Researcher: This site on pyrroline-5-carboxylate reductase from Enterobacteriaceae mixes lysines and aspartates with small helical residues. An antibody Fv has to accommodate both kinds of charge while covering a surface with few large hydrophobic side chains.

The target sequence is: MEKKIGFIGCGNMGKAILGGLIASGQVLPGQIWVYTPSPDKVAALHDQYGINAAQNAQEVAQIADIVFGAVKPGIMVKVLSEISSSLNKDSLVVSIAAGVTLDQLARALGHDRKIIRAMPNTPSLVNAGMTSVTPNALVNAGRYS

The starting Fv, numbered sequentially along each chain, is: VH: QVQLQESGPGLVKPSETLSLTCTVSGFSVSSSDLHWVRQAPGKGLEWLGVIEGPDDTDYNTPFTSRLTISVDTSKNQFSLKLSSVTAADTAVYYCARLLTPDGDHWGQGTLVTVSS VL: EIVLTQSPDFQSVTPKEKVTITCRASQSVITDLHWYQQKPDQSPKLLIKHATKLVSGIPSRFSGSGSGTDFTLTINSLEAEDAATYYCQQSFIDPWTFGQGTKLEIK

A model of the two together, with the target as the first chain:
């Protein structure tokens, strides 16, 4: 079953996961939607990788089965709160921000939401993204909701 | 036509703050990731940091306590402030818009000398 | 942070020769490795983006290869105007980093 993968933001760790997923060959660029507040940044990612450039975060939330919150920690809760009503019923949200707790994420997204909090160091996450799109890569994050 | 131009004082005293402004045309500062890069005389290139929006900055590790990059959307400018400068901060400073689909755009660079 | 190590630091070369410059990354950058040329008193000029993609307007004698940690810039049939300093640069993970540079001179 082909999963649709969304990125809201694309900071350091977001780009490492995105690039690793595509380099592994297990995820096609056409399965990925990316939104960043900077139109030139999302356009550059489209040019580089061939991913779908989303017009806003809500589009990503509506389309994707797996949504990566790939913004800086200081704005993560705000961004996720803004898109929570747009998320698909059974979608999984993965937060890759250091220092944002699962409780903070659950308050933003709803306590019934499937949430993974990713806290791996950058080299480990890059290796996982390069080798697999499966739950095993995401388990390196250390816990499930 | 996309253009970037650095401006600011060419001489700064030790312990003071180095302040530079990049004026851009041909695009909005709100539409791009905007970078500062420097080069000490006779040395290599050193990435200082990037700003995507007013609250979205990332700085090179040695500069996290001294560097502030900010944007002024109304003037279509972004700026660099580097506090507590020493002679080691003497360099040519470039503002740049990097690796976009339209390619790279660099300012011409401005030399800042830190000297008493 | 990802350290980029170029080799050689300096090379004096004869026109029309093939020149190879290498860049080794301390960890994988996949293909997010770029090559710049810089002449004295000028801003850096992007030659190759994403390891292998020649930038529009750059002469075809320039090429890039590699992925992961090992990258090469090749100049086939060096010309006098190619005397410059060359830098590799990675954009995979912030902070972005540059190699220490390779200076090419013409014999």
């Amino acid at each position: 079953m082909e999963k649709k993968i969304g990125f809201i933001g694309c900071g350091n760790m977001g780009k490492a996961i995105l690039g690793g997923l595509i380099a592994s060959g297990q995820v096609l660029p056409g399965q990925i939607w990316v939104y960043t507040p900077s139109p030139d940044k999302v356009a550059a990612l489209h040019d580089q990788y061939g991913i779908n450039a989303a017009q806003n975060a809500q589009e990503v939330a509506q389309i994707a089965d797996i949504v990566f919150g790939a913004v800086k920690p200081g704005i993560m809760v705000k961004v996720l709160s803004e898109i929570s009503s747009s998320l698909n019923k059974d979608s999984l949200v993965v937060s890759i921000a250091a220092g944002v707790t699962l409780d903070q994420l659950a308050r933003a997204l709803g306590h019934d939401r499937k949430i993974i909090r990713a806290m791996p160091n950058t080299p480990s996450l890059v290796n996982a993204g390069m080798t697999s799109v499966t739950p095993n890569a995401l388990v390196n994050a250390g816990r499930y909701s | 036509q996309v253009q970037l131009q650095e401006s600011g004082p060419g001489l700064v005293k030790p312990s003071e703050t180095l302040s530079l402004t990049c004026t851009v045309s041909g695009f909005s500062v709100s539409s791009s990731d905007l970078h500062w890069v420097r080069q000490a005389p006779g040395k290599g290139l050193e990435w200082l940091g990037v700003i995507e929006g007013p609250d979205d900055t990332d700085y090179n590790t040695p500069f996290t306590s001294r560097l502030t990059i900010s944007v002024d959307t109304s003037k279509n400018q972004f700026s660099l402030k580097l506090s507590s400068v020493t002679a080691a901060d003497t360099a040519v400073y470039y503002c740049a818009r990097l690796l976009t689909p339209d390619g790279d755009h660099w300012g011409q660079g401005t030399l800042v000398t830190v000297s008493s | 942070e990802i350290v980029l190590t170029q080799s050689p630091d300096f090379q004096s070369v004869t026109p029309k020769e093939k020149v190879t410059i290498t860049c080794r990354a301390s960890q994988s950058v996949i293909t997010d490795l770029h090559w710049y040329q810089q002449k004295p008193d000028q801003s850096p000029k992007l030659l190759i983006k994403h390891a292998t993609k020649l930038v529009s307007g750059i002469p075809s004698r320039f090429s890039g290869s590699g992925s992961g940690t090992d990258f090469t810039l090749t100049i086939n049939s060096l010309e006098a105007e190619d005397a410059a300093t060359y830098y590799c640069q990675q954009s995979f993970i912030d902070p972005w980093t540059f190699g220490q540079g390779t200076k090419l001179e013409i014999k």

How do they meet?

Modeller: The structures and binding effects, however plausible, are computed rather than measured. The heavy chain forms salt bridges with target D40, K41 and K72. The light chain covers the target helix from N12 to A23 and also reaches D47 and Q48. This starting design is our reference until a candidate outranks it.

Researcher: What does heavy-chain P101R do in CDR-H3?

Modeller: Predicted binding is essentially unchanged. Proline rests against target A43, A44 and D47, whereas arginine leaves the alanines and forms a salt bridge with D47. Light-chain K49 loses its own bridge to that aspartate, so gains and losses may cancel. Proline stays.

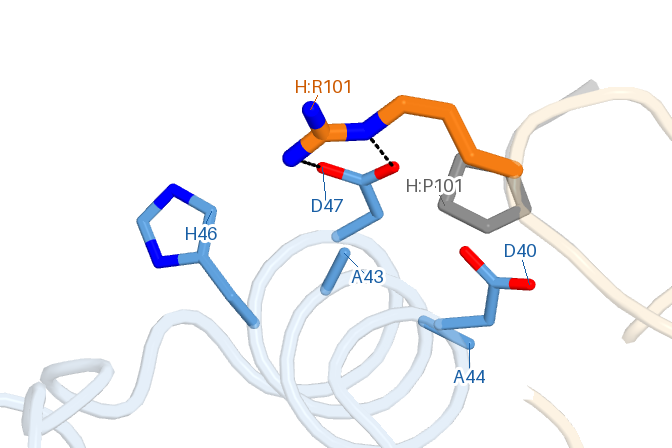
Heavy-chain P101R near target A43, A44 and D47, with the old side chain gray, the new one orange and target residues blue. Here and below, any dashes link polar atoms that lie close in one sampled model; the text follows the consensus of the predictions, so the two can differ.

Researcher: And heavy-chain S32D with light-chain D94N?

Modeller: Predicted binding is sharply reduced. In the reference, heavy-chain S32 hydrogen-bonds to target D40, and light-chain D94 makes a backbone hydrogen bond with target N12. The candidate cannot be placed reliably, so its contacts are unknown. Repulsion between the new aspartate and D40 is plausible, but neither substitution is isolated.

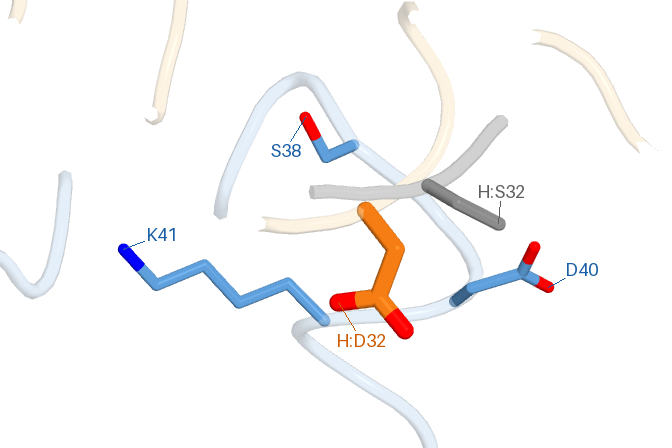
Heavy-chain S32D beside target S38, D40 and K41.

Researcher: How does heavy-chain T100G fare?

Modeller: It ranks lower. This CDR-H3 threonine only grazes target D40, and glycine makes no lasting contact. Other heavy-chain contacts with target D40, K41 and K72 disappear too, suggesting that the branched threonine helps hold the surrounding loops in position.

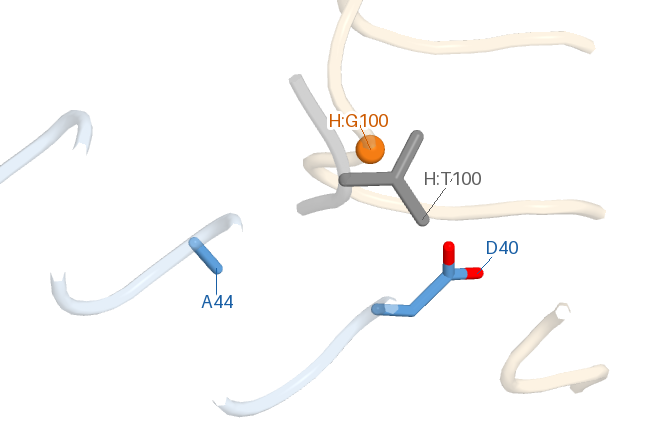
Heavy-chain T100G with target D40 and A44.

Researcher: What about heavy-chain S32N/D56G?

Modeller: The pair is predicted to be harmless, without displacing the reference. Asparagine still lies against target D40 but lacks serine's hydrogen bond, and glycine gives up the CDR-H2 salt bridge to target K72. Heavy-chain E52 picks up K72 while heavy-chain D33 pairs with target K41, which may compensate.

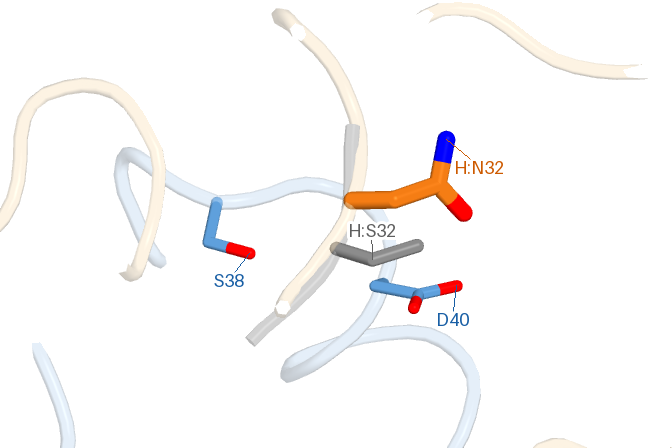
Heavy-chain S32N beside target S38 and D40.

Researcher: Suppose we combine heavy-chain R97K with light-chain F92L.

Modeller: That is computed to be favorable and becomes the reference. Lysine preserves arginine's salt bridge to target D40. In CDR-L3, phenylalanine sits against target A16, whereas leucine meets K15 and V126. The smaller, branched side chain may fit this surface better, though either substitution could supply the gain.

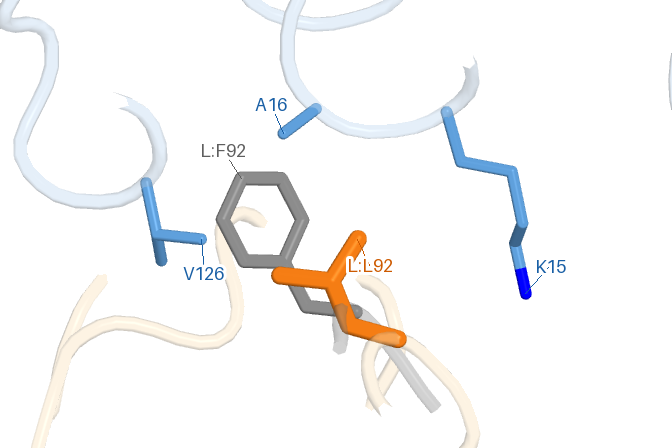
Light-chain F92L among target K15, A16 and V126.

Researcher: What happens with light-chain L92N?

Modeller: It is predicted to weaken binding, so leucine stays. Packing against target K15 and V126 gives way to a glancing contact with N12, and light-chain S91 loses its backbone hydrogen bond to K15. Asparagine is roughly leucine's size but polar, so nonpolar character probably matters here.

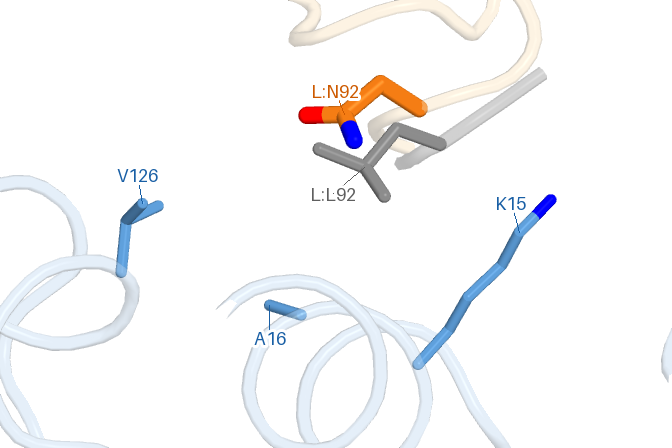
Light-chain L92N with target K15, A16 and V126.

Researcher: And heavy-chain S31N/K97R?

Modeller: Predicted binding is improved, and both substitutions enter the reference. The restored arginine bridges to target D40 just as lysine does. In CDR-H1, serine lies against target P39, while asparagine only brushes P39 and D40. These contacts do not explain the gain.

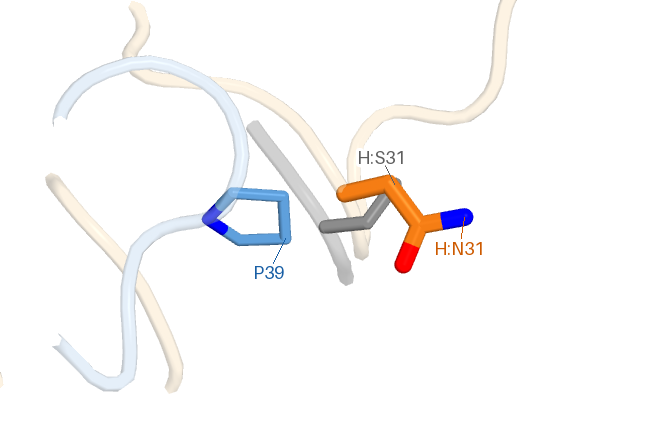
Heavy-chain S31N beside target P39.

Researcher: How does heavy-chain E52Y with light-chain H50S compare?

Modeller: It ranks far lower. Tyrosine in CDR-H2 lies against target K41 but cannot replace glutamate's salt bridge. Serine in CDR-L2 hardly reaches target Q48, which histidine covers. New light-chain polar contacts appear elsewhere, evidently without making up the difference. Either the lost charge pair or the lost packing could be responsible, or both.

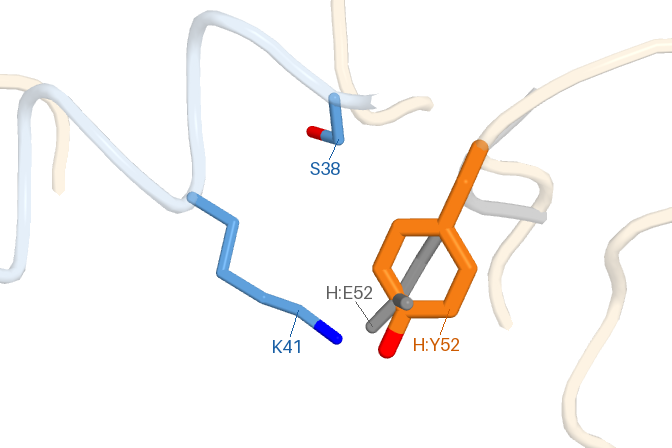
Heavy-chain E52Y near target S38 and K41.

Researcher: What does heavy-chain P101Y give?

Modeller: It is computed to be strongly unfavorable. Proline contacts target A43 and D47, but tyrosine keeps only D47. Arginine also leaves A43 and is tolerated, so that loss alone is an incomplete explanation. Perhaps arginine's flexibility and salt bridge offset the removal of proline in a way that a bulky, neutral ring cannot.

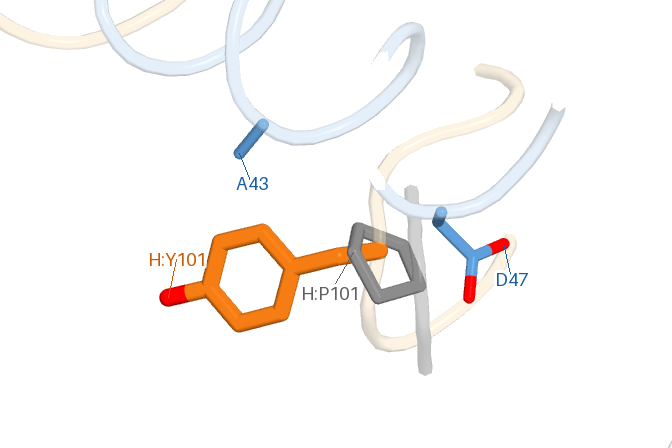
Heavy-chain P101Y with target A43 and D47.

Researcher: Consider heavy-chain S32R with light-chain I30L.

Modeller: This candidate ranks about level, and the reference stands. Arginine turns a faint contact with target D40 into packing and a salt bridge, while leucine in CDR-L1 covers target G19 as isoleucine does. An added charge pair need not help, possibly because both partners must shed water to form it.

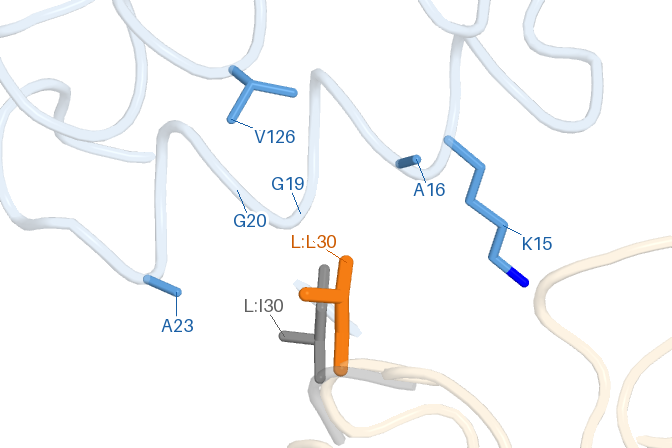
Light-chain I30L near target G19, G20 and A23.

Researcher: What about heavy-chain T100S with light-chain I93S?

Modeller: Together they are predicted to be harmful. The heavy-chain serine loses threonine's marginal contact with target D40. In CDR-L3, isoleucine rests on target N12, which the shorter serine scarcely reaches. Both substitutions remove a branched side chain, and this candidate alone cannot tell us which matters.

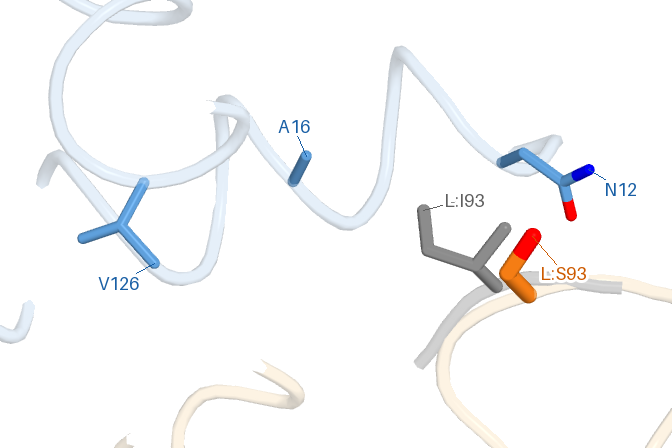
Light-chain I93S with target N12, A16 and V126.

Researcher: And light-chain I93S alone?

Modeller: Predicted binding is about unchanged, despite the same thinning of contact with target N12. That points to heavy-chain T100S, alone or in combination, as the source of the previous drop, in keeping with the glycine result there. The reference retains its isoleucine.

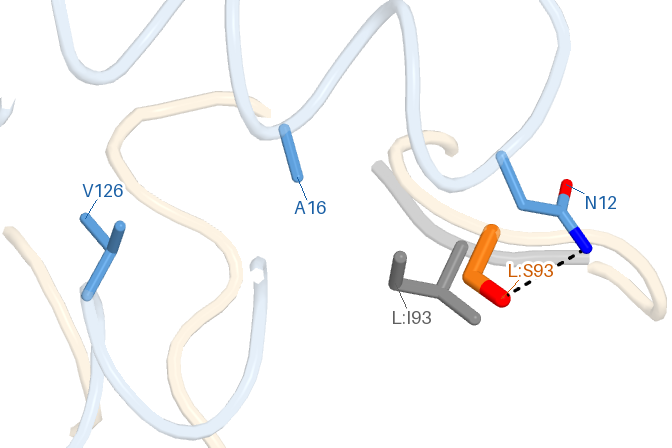
Light-chain I93S beside target N12, A16 and V126.

Researcher: How does heavy-chain N31D/D33H fare?

Modeller: It is predicted to weaken binding greatly. The new aspartate settles against target P39 and makes a backbone hydrogen bond with D40. Histidine keeps the old aspartate's hydrogen bonds to target S38 and D40, adds packing against K41 and removes a negative charge beside D40. The contacts therefore do not account for the drop, and neither CDR-H1 substitution can be singled out.

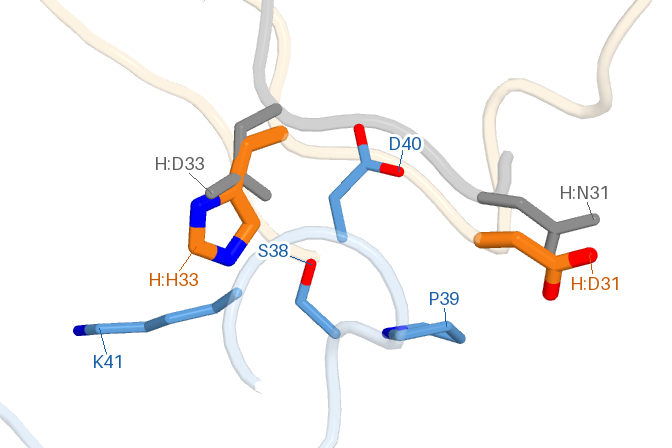
Heavy-chain N31D/D33H with target S38, P39, D40 and K41.

Researcher: What does light-chain D32S do?

Modeller: It is predicted to strengthen binding and is carried forward. Serine keeps this CDR-L1 position's hydrogen bond to target Q48. Light-chain T31 gains a hydrogen bond to Q48 too, and light-chain H50 gains packing and a hydrogen bond with target D47. Removing a negative charge may let these loops settle closer to that acidic part of the helix.

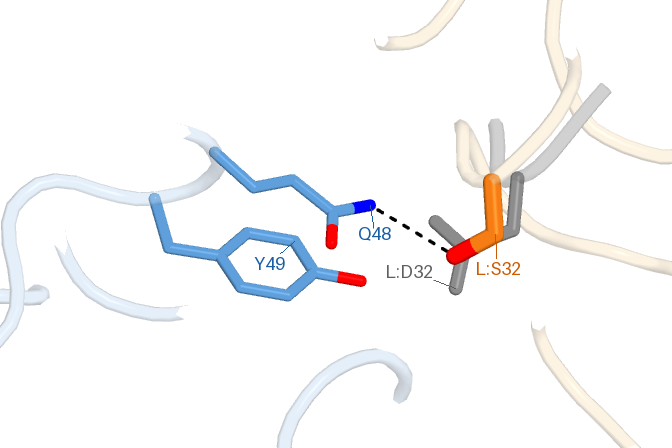
Light-chain D32S near target Q48 and Y49.

Researcher: Which design ranks highest overall?

Modeller: That candidate, which ranks far higher than the start and has a confidently predicted interface. Its net substitutions are heavy-chain S31N and light-chain D32S/F92L.

Its sequence is: VH: QVQLQESGPGLVKPSETLSLTCTVSGFSVSNSDLHWVRQAPGKGLEWLGVIEGPDDTDYNTPFTSRLTISVDTSKNQFSLKLSSVTAADTAVYYCARLLTPDGDHWGQGTLVTVSS VL: EIVLTQSPDFQSVTPKEKVTITCRASQSVITSLHWYQQKPDQSPKLLIKHATKLVSGIPSRFSGSGSGTDFTLTINSLEAEDAATYYCQQSLIDPWTFGQGTKLEIK

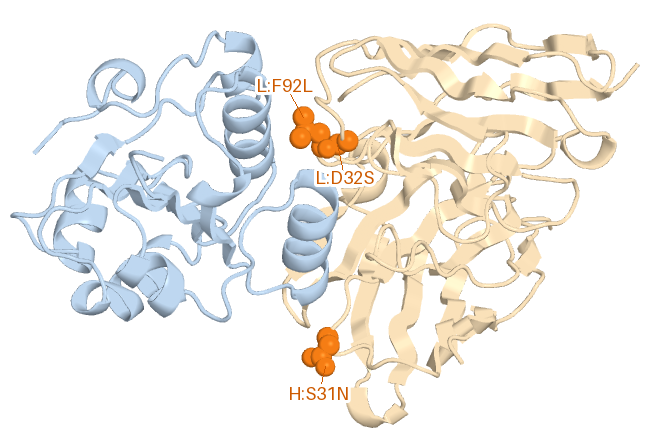
The whole final complex, with the target pale blue, the binder pale orange and side chains that differ from the start as orange spheres.

Researcher: So what does this target want from a binder?

Modeller: The predictions favor complementary charges: heavy-chain R97, E52 and D56 opposite target D40, K41 and K72 respectively, and light-chain framework K49 opposite target D47. There is some latitude, since lysine also bridges from heavy-chain position 97, and one tolerated candidate lacks D56.

On the light chain, they favor a small, neutral hydrogen-bonding residue at 32 facing target Q48, supported by T31 and H50, and a nonpolar leucine at 92 against target K15. Backbone hydrogen bonds link CDR-L3 to target K15 and N12. In the heavy chain, T100 and P101 are worth keeping, probably in part for loop shape.

The predictions argue against shrinking heavy-chain T100, placing tyrosine at heavy-chain 101 or placing asparagine at light-chain 92. With less certainty, because the evidence comes from paired substitutions, they also discourage adding aspartate at heavy-chain 31 or 32 near target D40, and replacing heavy-chain D33 or E52, or light-chain H50 or D94.